Researcher: The target is a type II toxin-antitoxin system RelE/ParE family toxin from Alphaproteobacteria.

Target sequence: MAKSRLEWREAARADLLAIVDYISDDNPDAALALLDDVEAKATQLVDNPKMYQAGRVAGTREMLVRKSYIVVYAEDARAVTILRVLHAAQMWPR

Starting nanobody, numbered sequentially: QVQLVETGGGLVQPGGSLRLSCTASGFTVNDQSSTWYRQAPGKQRELVAVIGRGGGFQNYTDSVRGRFTISRDNTKNMVYLQMNSLKPEDTAVYYCNVRRAGSWGQGTQVTVSS

Predicted starting complex, target first:
């Protein structure tokens, strides 16, 4: 029996890098604190992939982090896949 | 007082390799998220690589992807940047940052020149 694993789509990796880079200009430690929080919460999804409600795009779910960030993910029997990491005010998927 | 120390820089030819090391005095870097930055003359400091707290997340700026690897050795209290296939545009002072360290080190100079 294969266990679920955590995967990061390239767009999500880029999103998170851009957020870390942006915050780092003013507060490098706060940028890493956010990275830690996102990573920890994303890891918890492996054990409970349906924890959050369906997202605005069919087949996705949305996890709120720090009131300001949304982690968009999908899950199936093989994996939890992080699709995007967005600021809550961002116009996504548009 | 936490002080970050970067080492391993030097002069190399294009295509060469270097491994940068980062440690902290008075601070344990174990299982802390970390970044490497670089700053070339006349440019703003740019993020190069990031490694997450558990080591499960790693990412790199596009210009170094596939050539650089960030890693951590908790037994030696070290964060590393392995730099392969070095190019002249990689010439910069390289700085590490570690979660909760609260300061910058002096950096280590990398110069890639024929």

Modeller: All structures and binding changes here are computed predictions, not measurements.

Researcher: The binder's Gly55, in CDR2, grazes the target's Glu39. Is G55D worth synthesizing for tighter binding?

Modeller: Probably not; predicted binding looks unchanged. The aspartate finds no lasting partner, so the baseline, our best design so far, stays.

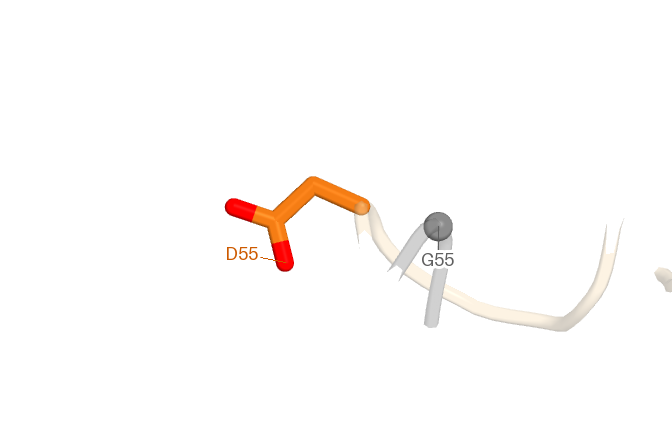
G55D, with no target residue near enough to draw; close-ups show old side chains in gray, new ones in orange and target residues in blue. Here and below, any dashes link polar atoms that lie close in one sampled model; a bond that most other predictions lack is treated as absent in the text.

Researcher: Neighbouring Gly54 also just brushes the target's Glu39. Does G54L sacrifice binding strength?

Modeller: No, predicted strength improves, and this becomes the baseline. Leu54 packs against the target's Glu39 and Thr43, and its backbone hydrogen-bonds to Glu39. Covering more of this helix plausibly outweighs a lost contact between the binder's Leu47 and the target's Leu17.

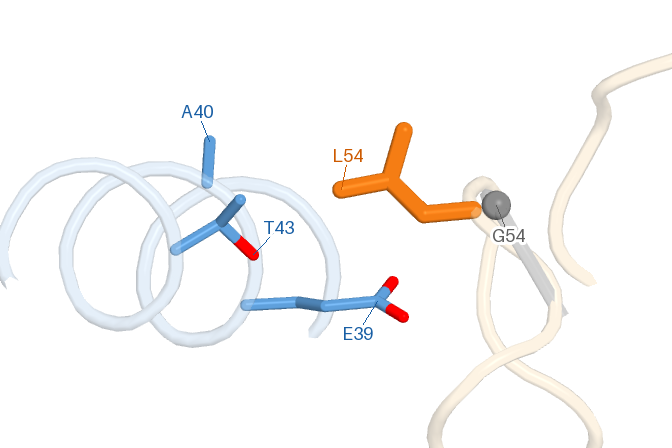
G54L with target residues Glu39, Ala40 and Thr43.

Researcher: Arg99, in CDR3, rests against the target's Asp29, Leu32 and Ala33, forming salt bridges with both aspartates nearby, Asp29 and Asp36. Does R99F leave binding unchanged?

Modeller: No, predicted binding goes down. The ring lies against all those residues but cannot form salt bridges, which probably explains the drop.

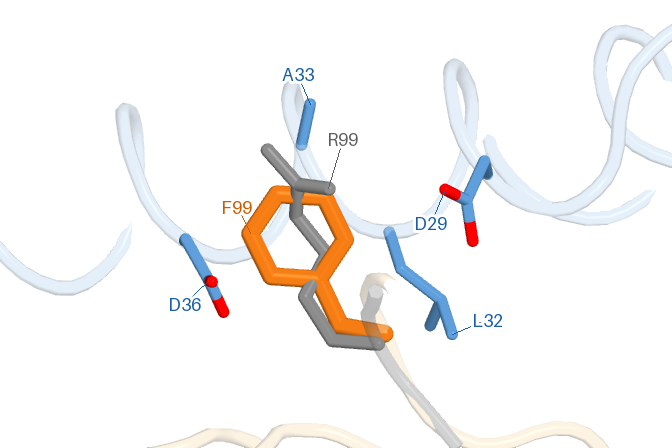
R99F with target residues Asp29, Leu32, Ala33 and Asp36.

Researcher: I need a binder at least as good as the baseline. Ser34, in CDR1, scarcely reaches the target's Leu32. Does S34T clear that bar?

Modeller: Yes, it roughly matches it in the prediction. Threonine stays just as peripheral, its extra methyl apparently adding little. We keep serine.

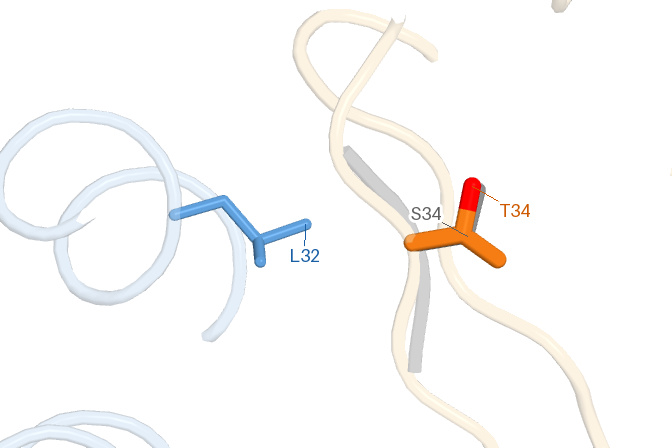
S34T with target residue Leu32.

Researcher: Arg53, in CDR2, leans on the target's Asp36, and its backbone hydrogen-bonds to Glu39. Is R53K worth making?

Modeller: Probably not; modelled binding is about the same. Lysine preserves both interactions, as suits a similarly long, positive side chain. The baseline stands.

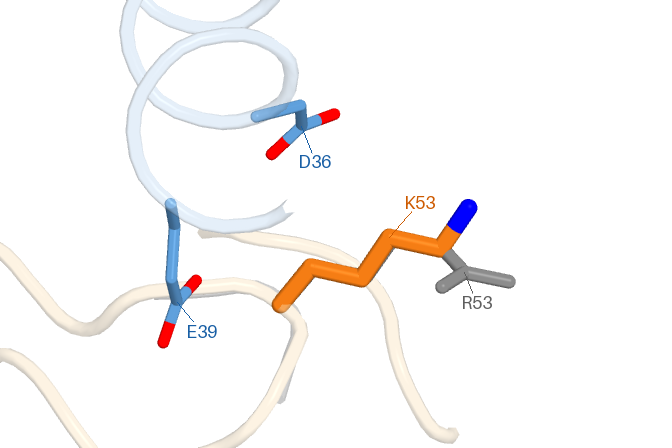
R53K with target residues Asp36 and Glu39.

Researcher: Back to Arg99, which pairs with the target's Asp29 and Asp36. Does R99N sacrifice strength?

Modeller: Yes, predicted strength falls. Asparagine touches the target's Leu32 and hydrogen-bonds to Asp36, but a short, neutral amide seems a poor substitute for the charge. The binder's Arg100 also loses its backbone bond to the target's Asp29.

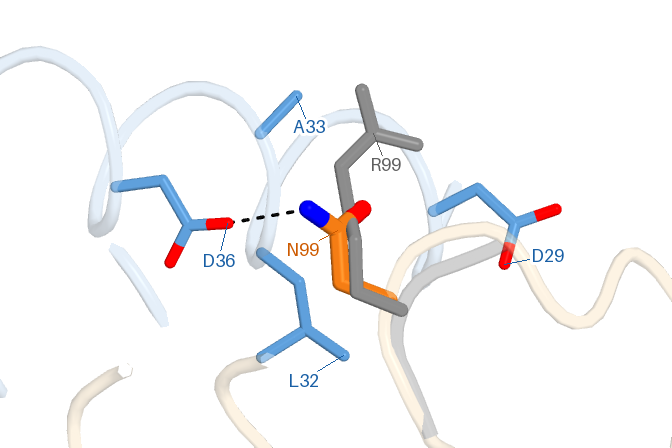
R99N with target residues Asp29, Leu32, Ala33 and Asp36.

Researcher: Ser33, in CDR1, hydrogen-bonds to the target's Asp36. Does S33Q leave binding unchanged?

Modeller: No, predicted binding drops sharply. Glutamine hydrogen-bonds to the target's Asp36 and Glu39 and packs against Leu35 and Asp36, while the binder's Arg99 lets go of Asp29. Those new contacts look attractive, but the longer side chain may disturb the surrounding fit.

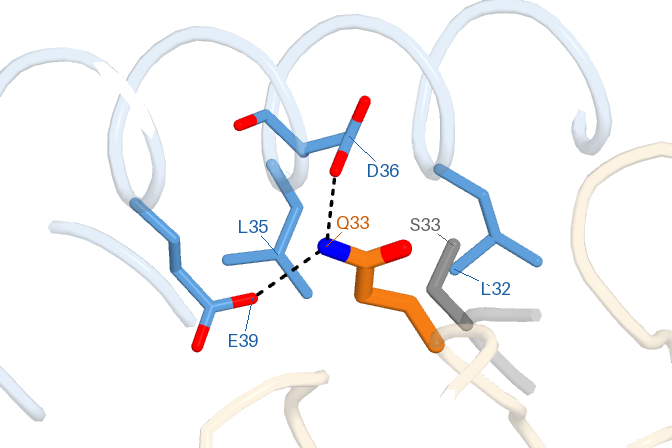
S33Q with target residues Leu32, Leu35, Asp36 and Glu39.

Researcher: Besides its salt bridges, Arg99 lies against the target's Leu32 and Ala33. Does R99I at least equal the baseline?

Modeller: No, it is predicted to fall short. Isoleucine retains those hydrophobic contacts but engages neither aspartate, suggesting that packing alone is insufficient.

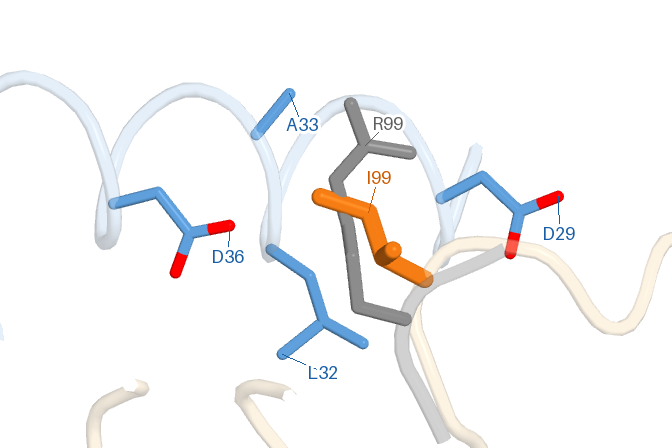
R99I with target residues Asp29, Leu32, Ala33 and Asp36.

Researcher: Is R99Y, replacing the same salt-bridging arginine, worth synthesizing?

Modeller: No, it is expected to bind worse. Tyrosine sits against the target's Asp29, Leu32 and Ala33, but its hydroxyl gains no hydrogen bond. Missing positive charge is the likely common cause at this position, so arginine stays.

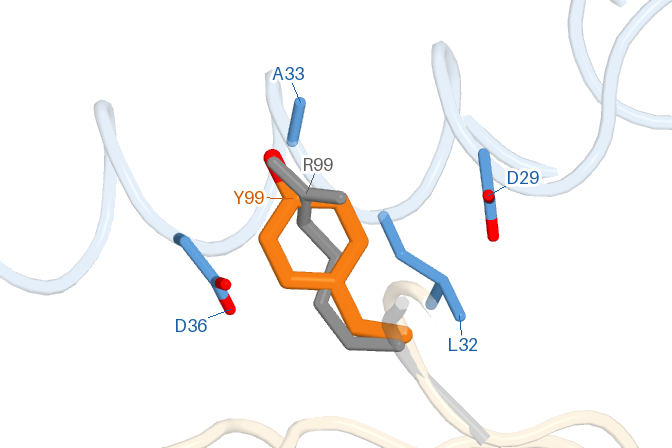
R99Y with target residues Asp29, Leu32, Ala33 and Asp36.

Researcher: Does S33L, replacing the serine bonded to the target's Asp36, sacrifice strength?

Modeller: Yes, the predicted loss is large. The complex cannot be placed reliably, so there are no contacts to interpret. Leucine lacks the hydroxyl, but glutamine could hydrogen-bond and also fared badly, so size may be the shared problem.

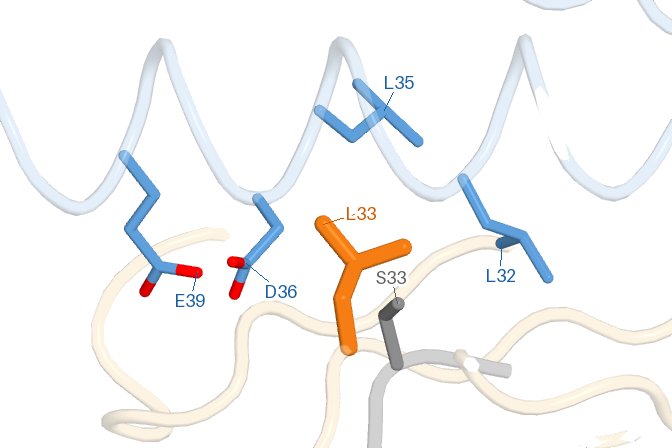
S33L with target residues Leu32, Leu35, Asp36 and Glu39.

Researcher: The binder's Thr35, in CDR1, only skims the target's Leu32. Does T35K leave binding unchanged?

Modeller: No, computed binding falls steeply. Lysine packs against the target's Pro28 and Leu32 and hydrogen-bonds to Pro28's backbone, while the binder's Arg99 loses its salt bridge to Asp29. A long, charged side chain probably fits badly against this nonpolar patch.

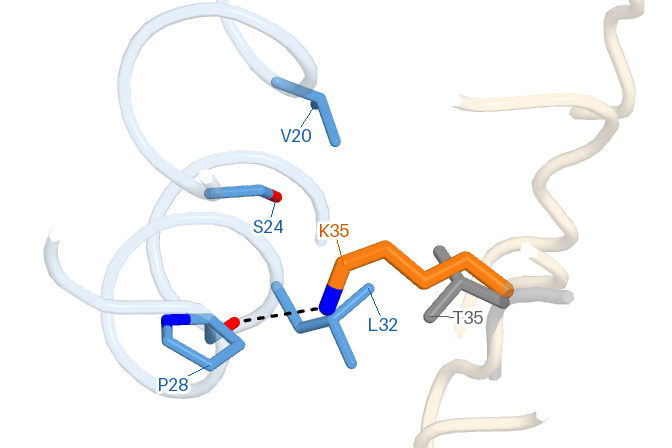
T35K with target residues Val20, Ser24, Pro28 and Leu32.

Researcher: Gln58, in CDR2, hydrogen-bonds through its backbone to the target's Arg13. Is Q58Y at least as good as the baseline?

Modeller: Yes, it is predicted to surpass it, and becomes the baseline alongside G54L. The backbone bond persists, and the ring gains no target contact. Elsewhere, the binder's Ser33 now meets the target's Leu32, and the binder's Arg45 loses a bond to the target's Ser24. The contacts don't clearly explain this gain.

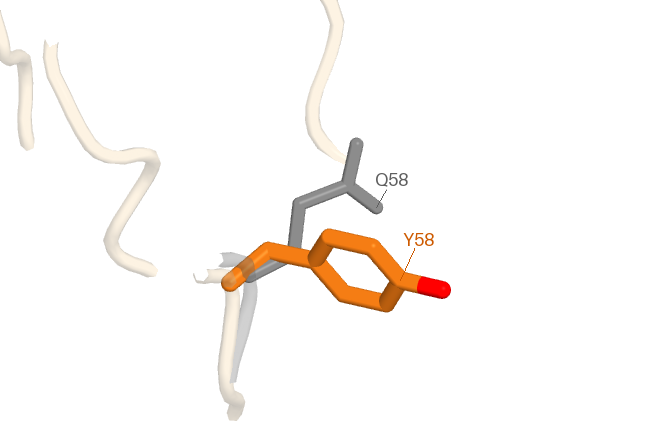
Q58Y, with no target residue near enough to draw.

Researcher: Arg53 still touches the target's Asp36 and offers its backbone to Glu39. Is R53Q worth making?

Modeller: Probably not; predicted binding holds about level, so we keep arginine. Glutamine still packs against Asp36, and its backbone bonds to both target residues. With lysine also tolerated, backbone bonding seems to matter more here than charge. The binder's Arg99 loses its bridge to the target's Asp29 at no evident cost.

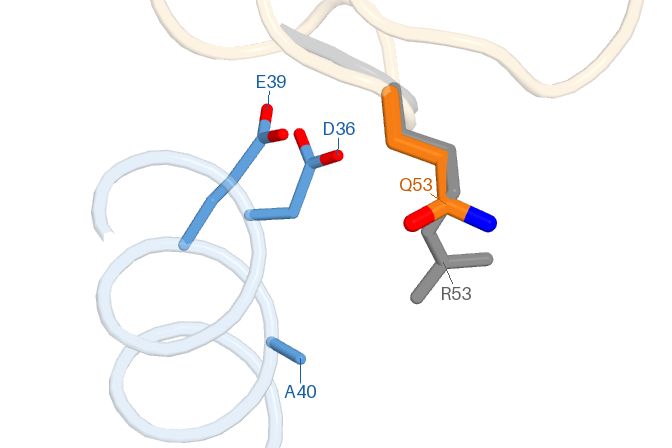
R53Q with target residues Asp36, Glu39 and Ala40.

Researcher: Phe57, in CDR2, nestles against the target's Trp8, Arg13, Leu16 and Leu35, with a backbone bond to Glu39. Does F57V sacrifice strength?

Modeller: Yes, modelled strength declines, and the baseline stays. Valine holds no stable contact, and the binder's Tyr58 loses its backbone bond to the target's Arg13. Valine is probably too short to fill this largely hydrophobic site.

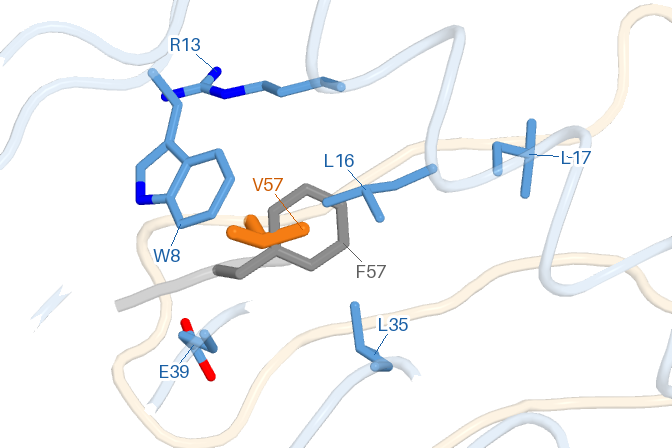
F57V with target residues Trp8, Arg13, Leu16, Leu17, Leu35 and Glu39.

Researcher: Asn97, in CDR3, lightly touches the target's Pro28, Asp29 and Leu32. Does N97Y leave binding unchanged?

Modeller: Yes, essentially unchanged in the prediction, so it isn't carried forward. Tyrosine packs against all of them and hydrogen-bonds to Asp29, but the binder's Arg99 stops packing there. One contact may simply be traded for another.

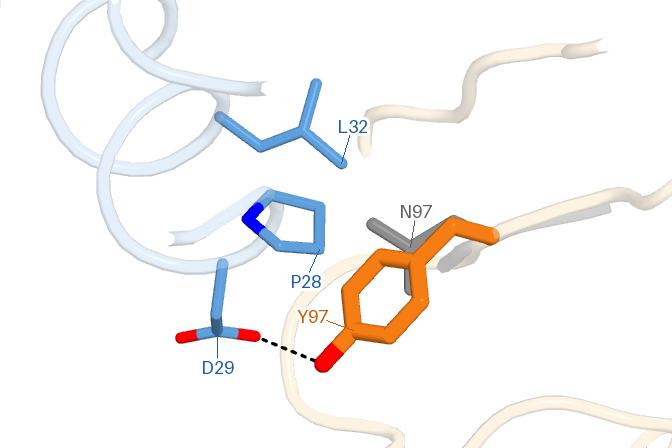
N97Y with target residues Pro28, Asp29 and Leu32.

Researcher: Gly52, in CDR2, makes only glancing contact with the target's Leu35 and Glu39. Does G52A match the baseline or better?

Modeller: Yes, it is predicted to surpass it, and is kept. Alanine packs against both residues, its methyl probably filling a small gap. The binder's Arg53 gains a backbone bond to the target's Asp36, though Arg99 gives up the target's Asp29.

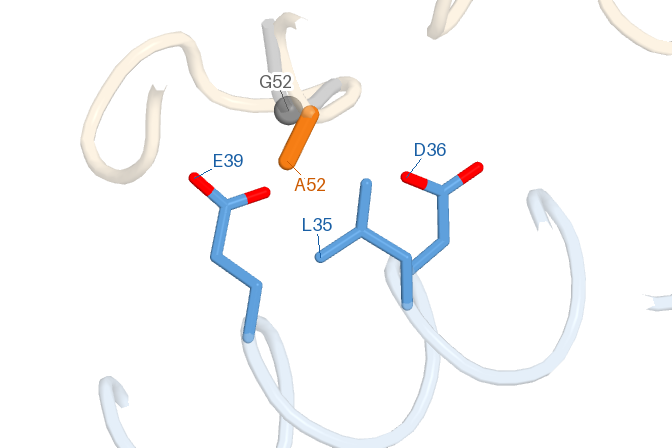
G52A with target residues Leu35, Asp36 and Glu39.

Researcher: Which candidate is best overall?

Modeller: G52A/G54L/Q58Y, with a confidently modelled interface and far better predicted binding than the start.

Final sequence: QVQLVETGGGLVQPGGSLRLSCTASGFTVNDQSSTWYRQAPGKQRELVAVIARLGGFYNYTDSVRGRFTISRDNTKNMVYLQMNSLKPEDTAVYYCNVRRAGSWGQGTQVTVSS

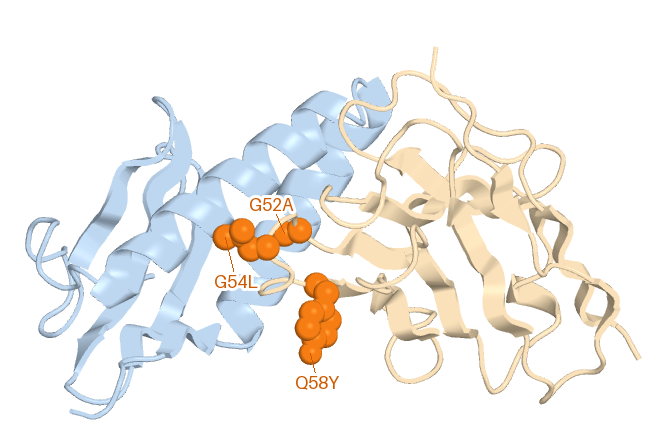
The final complex, target in pale blue and binder in pale orange, with side chains that differ from the start as orange spheres.

Researcher: What does this target want from a binder?

Modeller: The predictions favor a CDR2 fitted closely to the target's helices. On the binder, that means a small methyl at 52, leucine at 54, and a large hydrophobic ring at 57 to meet the target's Trp8, Leu16 and Leu35. The backbone of binder residues 53 to 57 bonds to the target's Glu39, while Tyr58 and Asn59 hold the target's Arg13. Tyrosine is favored at 58 for unclear reasons.

They also favor a small, polar Ser33 and a positive Arg99 on the binder, both engaging the target's Asp36; the bridge to Asp29 appears more dispensable. The binder's Tyr37, Leu47, Arg100 and Trp104 complete the interface, though no replacements test them.

Binder positions 34, 53, 55 and 97 tolerate the replacements tried without predicted gain. The predictions argue against bulk at 33, lysine at 35, shrinking Phe57 and neutralizing Arg99, even when a replacement brings new contacts.